# Editing a nanobody against a Lokiarchaeota DUF4332 protein

The target was a DUF4332 domain-containing protein from a Candidatus Lokiarchaeota archaeon.

Target sequence, possibly a single domain: MEIIKYLGDLLAEKLDIKPAAARGLLKLGIMDRFGPFKVLNQLNFNDYKEVIQHEVKNRLELLEISNIEAIIEWLINSLVENQSIITLGEV

Starting nanobody, numbered sequentially: EVQLVESGGGLVQAGGSLRLSCAASGSIAGITVMGWYRQAPGKQRVVVASITDTGRIDYSNSVKGRFTISRDNAKNTVYLQMNSLKPEDTAVYYCWLETLDQTEYWGQGTQVTVSS

Computed backbone of the complex, before any changes:
């Protein structure tokens, strides 16, 4: 939950779209990989990384976004830098 | 304003079939997911089936093999074919959809009652 808000807000700035739509893209990526019934607190760092690298990338391609590789790399770096927030949020 | 209109509910005997439909009326852009939830008396509303704009379909375990979801993108309409109905399928069935900005829209619900 908290990591989706954080990455989504960053993605919204990169794409110049509303924060809610950017969080929606991340959630759609999760849904594309795991379905709509996956409990988000069961996702680990590798799950988020895989979703960003594959399912979110596919969604950006469908939207015909430029510089997709750079955006994906930026999201991954942001995820790595903030993975302790994911762990702390579980306490 | 967007309105979801469900139809097709009713009373049916166990083993029977019903087909629900739900049309989205109004101006809606960016529908990403459509589907069905149900709520039995005294219980929480739970997901039954969903279908994404890319065609990914997901079912709850309790309905797999018996229910089939489909959508008509031109009409913004989602369908739920319910076969081999059981008394435990008795619930109010809600159509729902979600747009890219995570706005959810819900129908008013249609009653499905399965008698033993």
């Amino acid at each position: 939950m908290e990591i989706i808000k954080y990455l989504g807000d960053l993605l919204a700035e990169k794409l110049d779209i509303k924060p809610a739509a950017a969080r929606g893209l991340l959630k759609l990526g999760i849904m594309d990989r795991f379905g709509p019934f996956k409990v988000l607190n069961q996702l680990n760092f590798n799950d988020y990384k895989e979703v960003i690298q594959h399912e979110v990338k596919n969604r950006l391609e469908l939207l015909e976004i430029s510089n997709i590789e750079a955006i994906i790399e930026w999201l991954i770096n942001s995820l790595v830098e903030n993975q302790s927030i994911i762990t702390l949020g579980e306490v | 304003e967007v309105q979801l209109v469900e139809s097709g509910g009713g009373l049916v005997q166990a083993g029977g079939s019903l087909r629900l439909s739900c049309a989205a009326s109004g101006s809606i852009a960016g529908i990403t997911v459509m589907g069905w939830y149900r709520q039995a008396p005294g219980k929480q509303r739970v997901v039954v089936a969903s279908i994404t704009d890319t065609g990914r379909i997901d079912y709850s375990n309790s309905v797999k093999g018996r229910f089939t979801i489909s959508r008509d993108n031109a009409k913004n309409t989602v369908y739920l074919q319910m076969n081999s109905l059981k008394p435990e399928d008795t619930a109010v069935y809600y159509c729902w959809l979600e747009t890219l900005d995570q706005t959810e829209y819900w129908g008013q619900g249609t009653q499905v009652t399965v008698s033993s």

Binding was never measured; every structure and outcome here came from a prediction model.

## CDR2 near the target's Met31 and Arg59

In the computational screen, the first candidate, T52E, was predicted to weaken binding. The binder's Thr52, in CDR2, had only grazed the target's Met31 and Arg59, and with glutamate there the model could not place the binder reliably. A negative charge may have been unwelcome beside the greasy Met31 and near the target's acidic Asp32. The starting design remained the parent, the design that each new edit was made from and compared with.

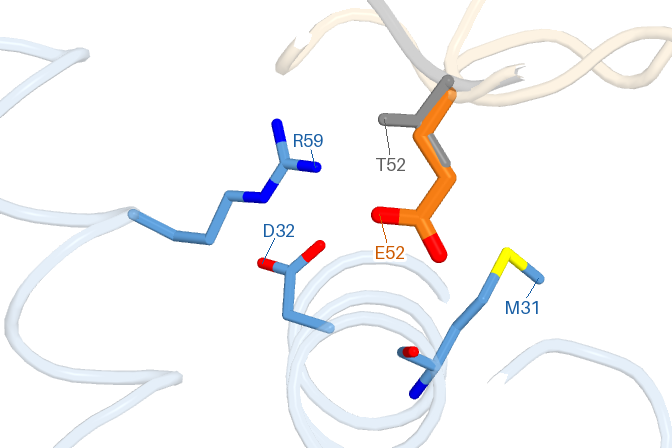
T52E laid onto the parent's pose, with the old side chain in gray, the new one in orange and the target's Met31, Asp32 and Arg59 in blue. Each close-up shows one of several predicted models, with close polar atoms joined by dashes; the text counts only contacts that most of the models share.

What D53N and Y59W did together, in the model, was reduce binding. The binder's Asp53 had formed a salt bridge with the target's Arg59, while its Tyr59 had just brushed the target's Phe37. This candidate also lacked a trustworthy pose. Asparagine removes the charge that a salt bridge needs, but the bulkier tryptophan could also have been responsible. Neither edit was kept.

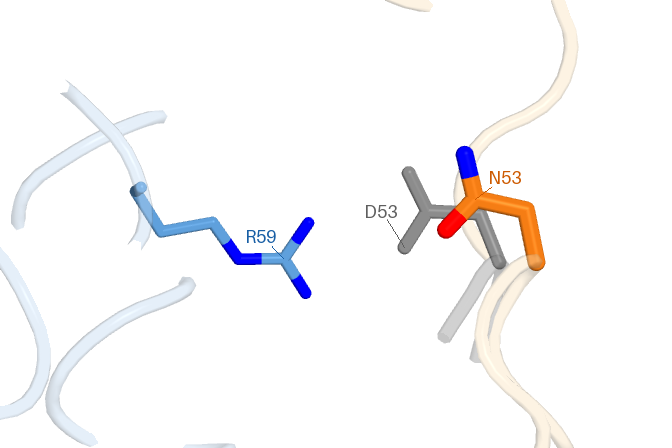
D53N laid onto the parent's pose, beside the target's Arg59.

## CDR3 on the helix, and the edge of CDR2

Modeling suggested that, upon L100F, the binder lost affinity for the target. Leu100, in CDR3, had rested against Ala21 and Leu25 on a target helix. With phenylalanine, no dependable pose emerged. Both side chains are hydrophobic, so the trouble was plausibly the size and flatness of the ring.

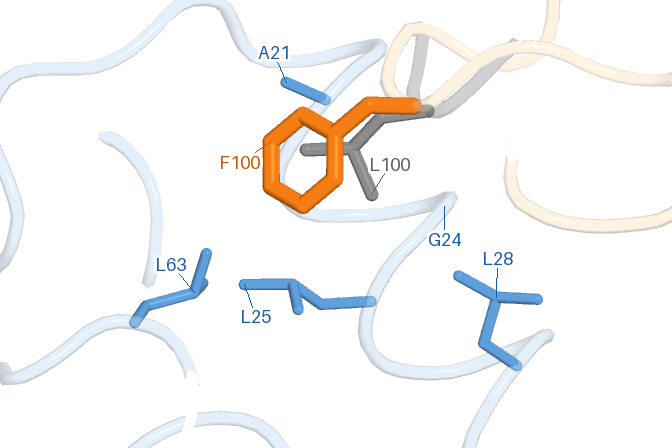
L100F with the target's Ala21, Gly24, Leu25, Leu28 and Leu63.

The predicted outcome of pairing T54F with L100F was a less stable complex than the parent's. Thr54, in CDR2, had made only glancing contact with the target's Asp32, Arg59 and Leu62, and the model again could not settle the binder's position. Since L100F had already lowered predicted binding alone, this said little about phenylalanine at position 54.

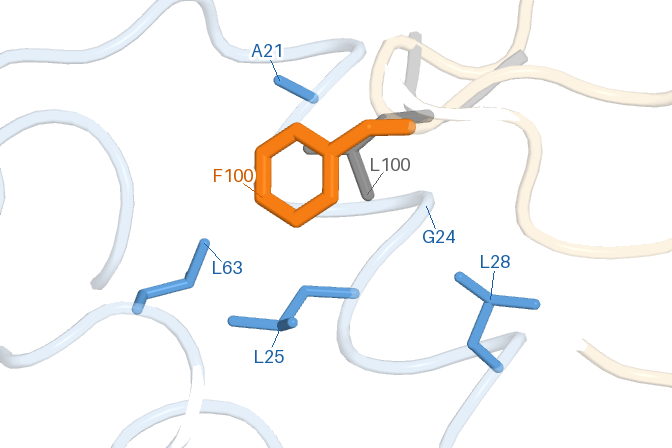
L100F in the double variant, near the target's Ala21, Gly24, Leu25, Leu28 and Leu63.

For the L100M variant, the computed affinity declined. Methionine is close to leucine in size, yet it too left the pose uncertain. Taken with L100F, this suggested that the surface around the target's Ala21 and Leu25 preferred leucine's compact, branched shape to either a ring or a flexible chain. Leu100 stayed.

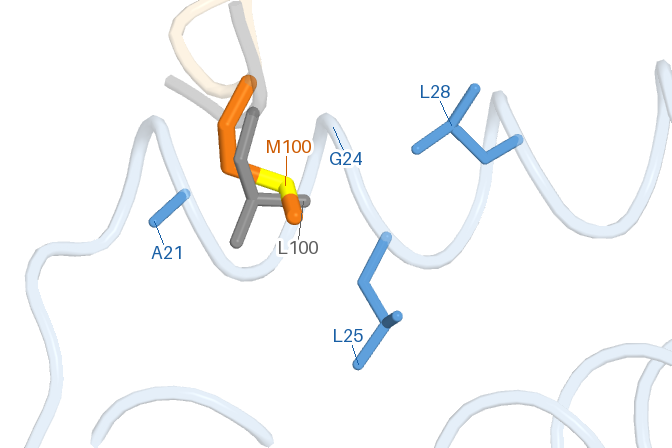
L100M facing the target's Ala21, Gly24, Leu25 and Leu28.

The next candidate combined T54I with D101E and was predicted to strengthen binding greatly. Where Thr54 had merely skimmed the target, Ile54 packed against Arg59. In CDR3, Asp101 had hardly reached the target's Ala20 and Ala21, whereas the longer Glu101 lay against both. Each edit turned a marginal contact into a closer one, which may explain the gain, though neither could be credited separately. This candidate became the parent.

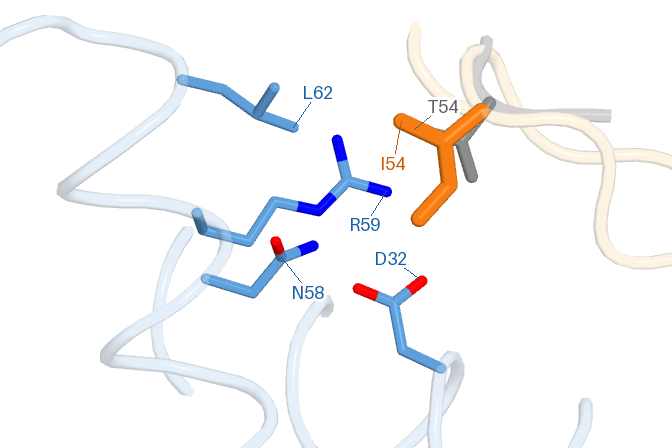
T54I among the target's Asp32, Asn58, Arg59 and Leu62.

## CDR1 and CDR2 along the target's Leu28 to Phe37

What T32V did was leave predicted binding about as it was. The binder's Thr32, in CDR1, had packed against the target's Leu28, and valine did the same. The two have nearly the same shape, so the threonine hydroxyl apparently contributed little. The parent kept Thr32.

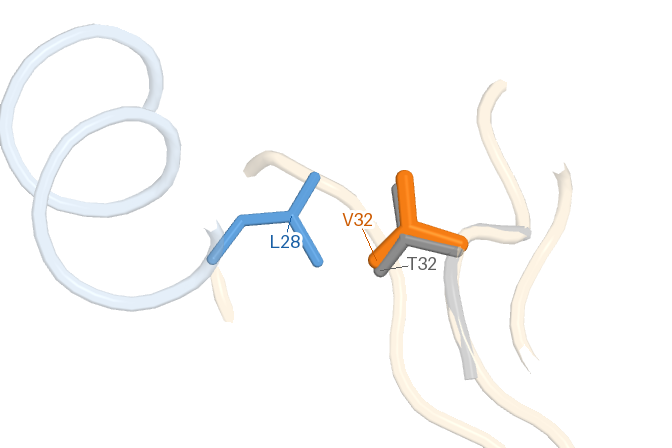
T32V next to the target's Leu28.

With D53E, modeling suggested that the binder lost affinity. Glu53 still formed the salt bridge that Asp53 had made with the target's Arg59, so the contacts did not explain the drop. The longer side chain may have been harder to hold in place. Aspartate was retained.

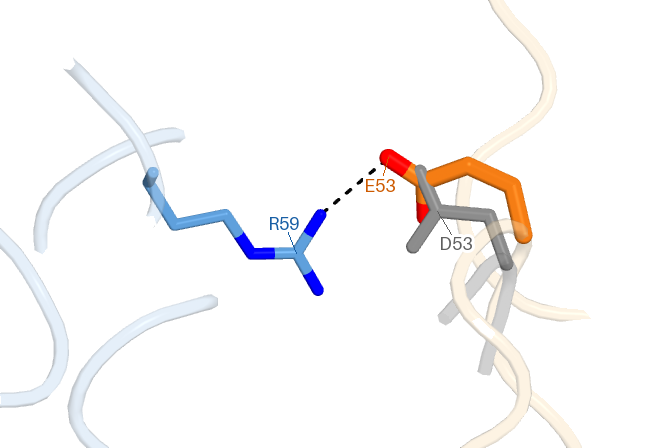
D53E and the target's Arg59.

The modeled outcome of T52L was a more stable complex. In this parent, Thr52 had packed against the target's Met31 alone, while Leu52 also reached Asp32 and Pro36. Nearby contacts shifted as well: the binder's Ser50 met Phe37, Arg56 met Gly35, and Ile54 moved from Arg59 to Asp32. Meanwhile, its Val33 lost Met31 and its Ser60 lost Phe37. A larger, uncharged side chain probably suited the nonpolar surface between Met31 and Pro36, which would also fit the earlier result with glutamate. T52L was carried forward.

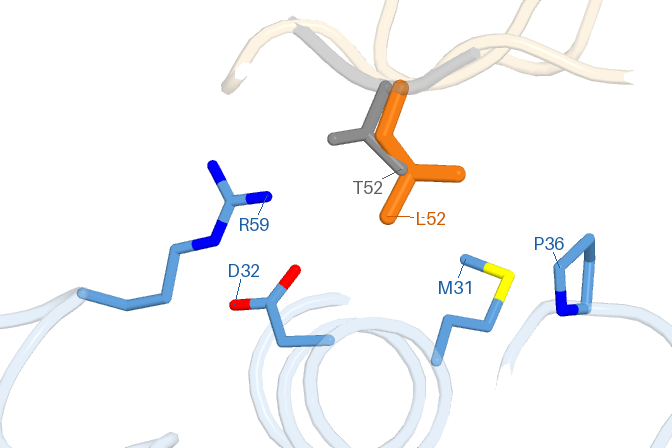
T52L with the target's Met31, Asp32, Pro36 and Arg59.

For the S50L variant, the predicted affinity improved. Ser50, in CDR2, had touched only the target's Phe37, but leucine lay against both Pro36 and Phe37, whose rings make natural partners for a hydrocarbon side chain. The binder's Val33 also regained Met31, and its Asp58 picked up packing with Gly35 and a hydrogen bond to the backbone of Phe37. Covering this target loop more fully may have seated the neighboring residues better. This candidate became the parent.

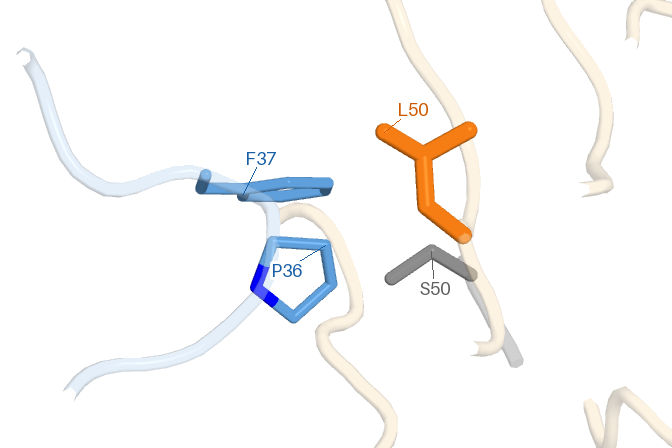
S50L beside the target's Pro36 and Phe37.

D58L was predicted to weaken binding sharply. Asp58, in CDR2, had fitted against the target's Gly35, Pro36 and Phe37 while hydrogen bonding to the Phe37 backbone. Leucine kept only the Pro36 contact, and the binder's Arg56 lost its hydrogen bond to the backbone of the target's Arg33. Although the loop's side chains are nonpolar, its backbone offers polar groups, and leucine's side chain cannot pair with them. The edit was dropped.

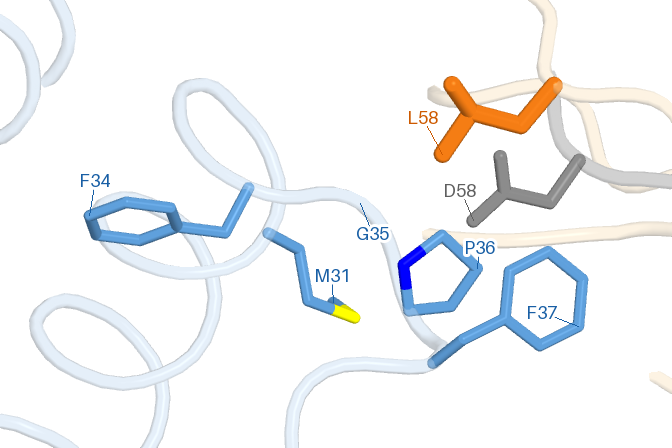
D58L near the target's Met31, Phe34, Gly35, Pro36 and Phe37.

## The CDR3 rim near the target's Lys18

What E101I did, according to the model, was leave binding essentially unchanged. By this stage, the binder's Glu101 formed a salt bridge with the target's Lys18 and packed against Ala21. Isoleucine gave up the salt bridge and packed against Ala20 and Ala21, while the binder's Gln102 lost contact with Gly24. Either the charge pair was worth little or the nonpolar contact made up for it. Glu101 remained.

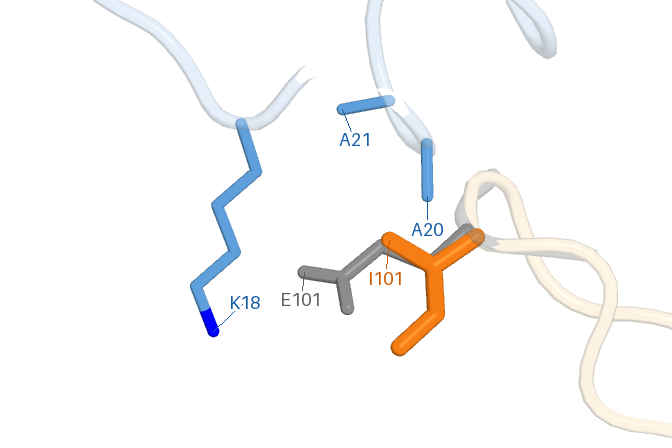
E101I with the target's Lys18, Ala20 and Ala21.

## CDR2 against the target's Gly35 to Phe37 loop

Modeling suggested that, upon Y59P, the binder lost a great deal of affinity. Proline, like the binder's Tyr59 before it, only grazed the target's Phe37. The contacts changed elsewhere: Leu52 came away from Pro36, and Asp58 lost both its packing with Gly35 and its hydrogen bond to Phe37. Proline restricts the backbone and lacks an amide hydrogen, so it likely distorted the strand that positions Asp58. Tyrosine stayed.

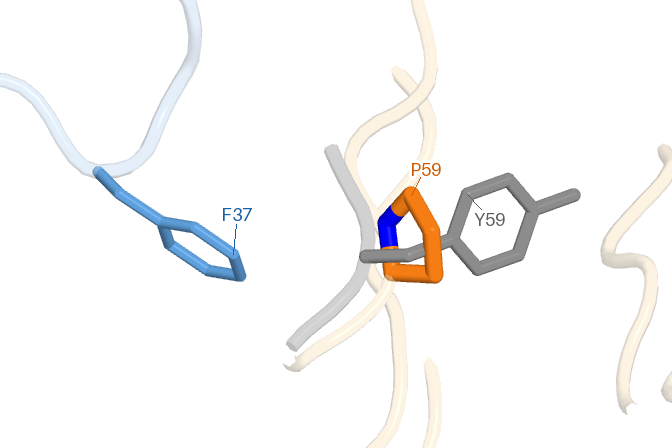
Y59P and the target's Phe37.

The computed outcome of R56K was a complex about as stable as the parent's. The binder's Arg56 had hydrogen bonded to the backbone of the target's Asp32 and Arg33 and packed against Gly35. Lysine lost those bonds but packed against Asp32 and Gly35. A long, positively charged side chain seemed to be enough here, even without arginine's particular hydrogen bonds. The parent kept Arg56.

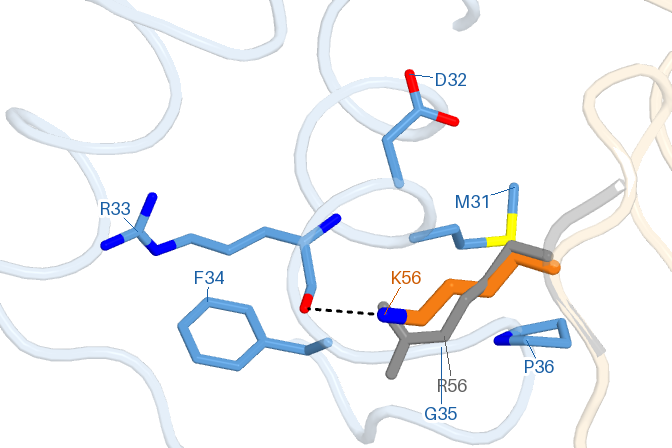
R56K along the target's stretch from Met31 to Pro36.

For the I57L variant, the predicted affinity held roughly steady. At this CDR2 position, both isoleucine and leucine made only faint contact with the target's Pro36. The neighboring Asp58 lost its packing with Gly35, at no evident cost, but kept its hydrogen bond. A conservative swap at the margin apparently mattered little, and it was not adopted.

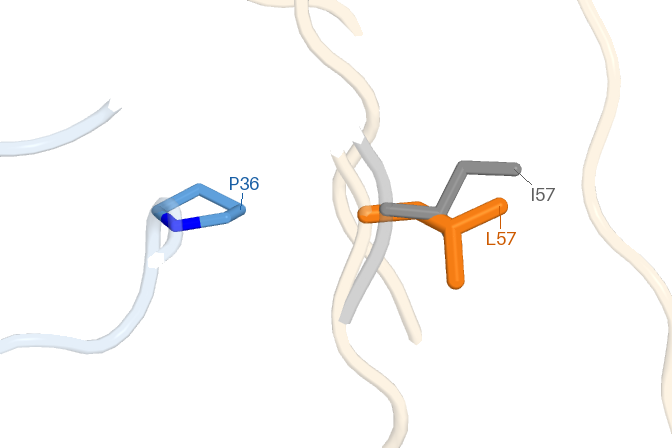
I57L near the target's Pro36.

D58Y was predicted to weaken binding severely. Tyrosine packed against the target's Pro36 and Phe37, but lacked aspartate's contact with Gly35 and its hydrogen bond to the Phe37 backbone. The binder's Leu52 also lost Pro36, and its Arg56 lost the bond to Arg33. Both replacements for Asp58 had now removed the same backbone bond and disturbed Arg56, suggesting that a short hydrogen bond acceptor helped hold this region together. Asp58 was kept.

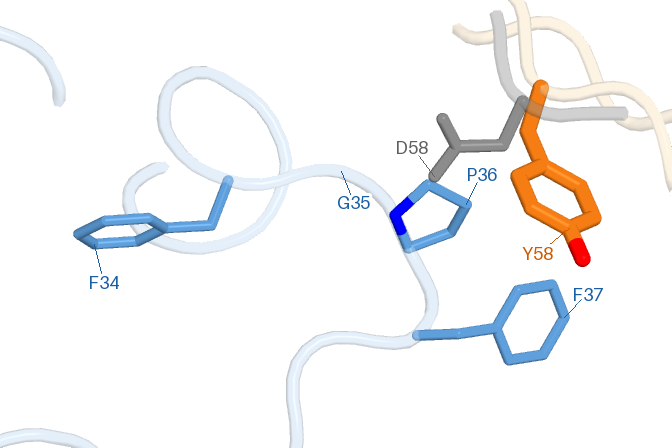
D58Y against the target's Phe34, Gly35, Pro36 and Phe37.

What L52F did was cut predicted binding substantially. Phenylalanine touched the target's Met31 and Pro36, as Leu52 did in the parent, but its neighbors suffered. The binder's Val33 lost Met31, Leu50 lost Phe37, and Arg56 lost its hydrogen bond to Arg33. The ring was probably too bulky and propped the surfaces apart. Of the residues tried at position 52, leucine seemed to fill the space best, and it stayed.

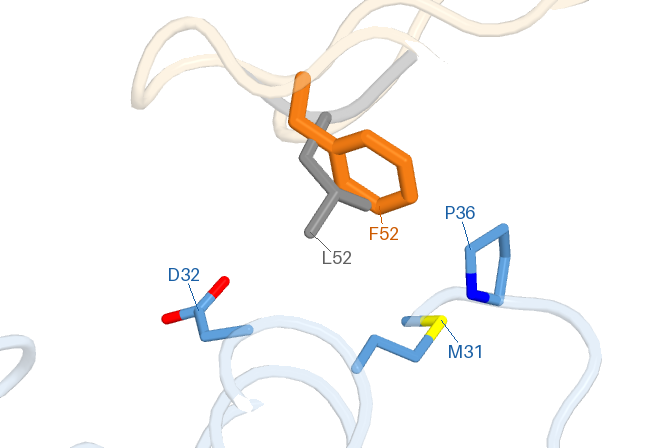
L52F with the target's Met31, Asp32 and Pro36.

## The full interface

The best design overall was the candidate that added S50L to T52L, T54I and D101E. It was predicted to bind far better than the starting nanobody, and the model was confident in its interface.

Final sequence: EVQLVESGGGLVQAGGSLRLSCAASGSIAGITVMGWYRQAPGKQRVVVALILDIGRIDYSNSVKGRFTISRDNAKNTVYLQMNSLKPEDTAVYYCWLETLEQTEYWGQGTQVTVSS

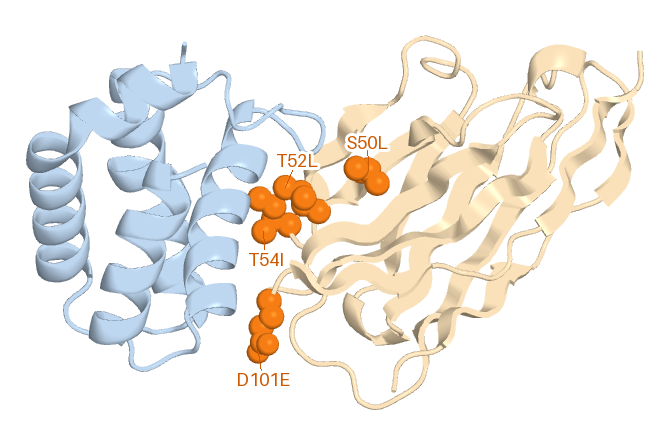
The final complex, with the target in pale blue, the binder in pale orange and the side chains that differ from the start as orange spheres.

The predictions favored medium-sized, branched hydrophobic side chains on this target's nonpolar patches: leucine at binder position 50 for Pro36 and Phe37, at 52 for Met31 and Pro36, and at 100 for Ala21, Gly24 and Leu25. They also favored short acidic residues at 53, paired with the target's Arg59, and at 58, bonded to the backbone of its Phe37. Ile54 and Glu101 were favored as a pair, though isoleucine later served about as well at 101.

There was some latitude elsewhere, with threonine or valine at binder position 32, arginine or lysine at 56, and isoleucine or leucine at 57. The binder's Val33, Val47 and Gln102 also contacted the target but were never varied.

The predictions argued against glutamate at 52 or 53, phenylalanine at 52 or 100, methionine at 100, leucine or tyrosine at 58, and proline at 59. Overall, they favored adding nonpolar contact where the binder had room for it, without crowding its neighbors or displacing the aspartate that bonded to the target's backbone.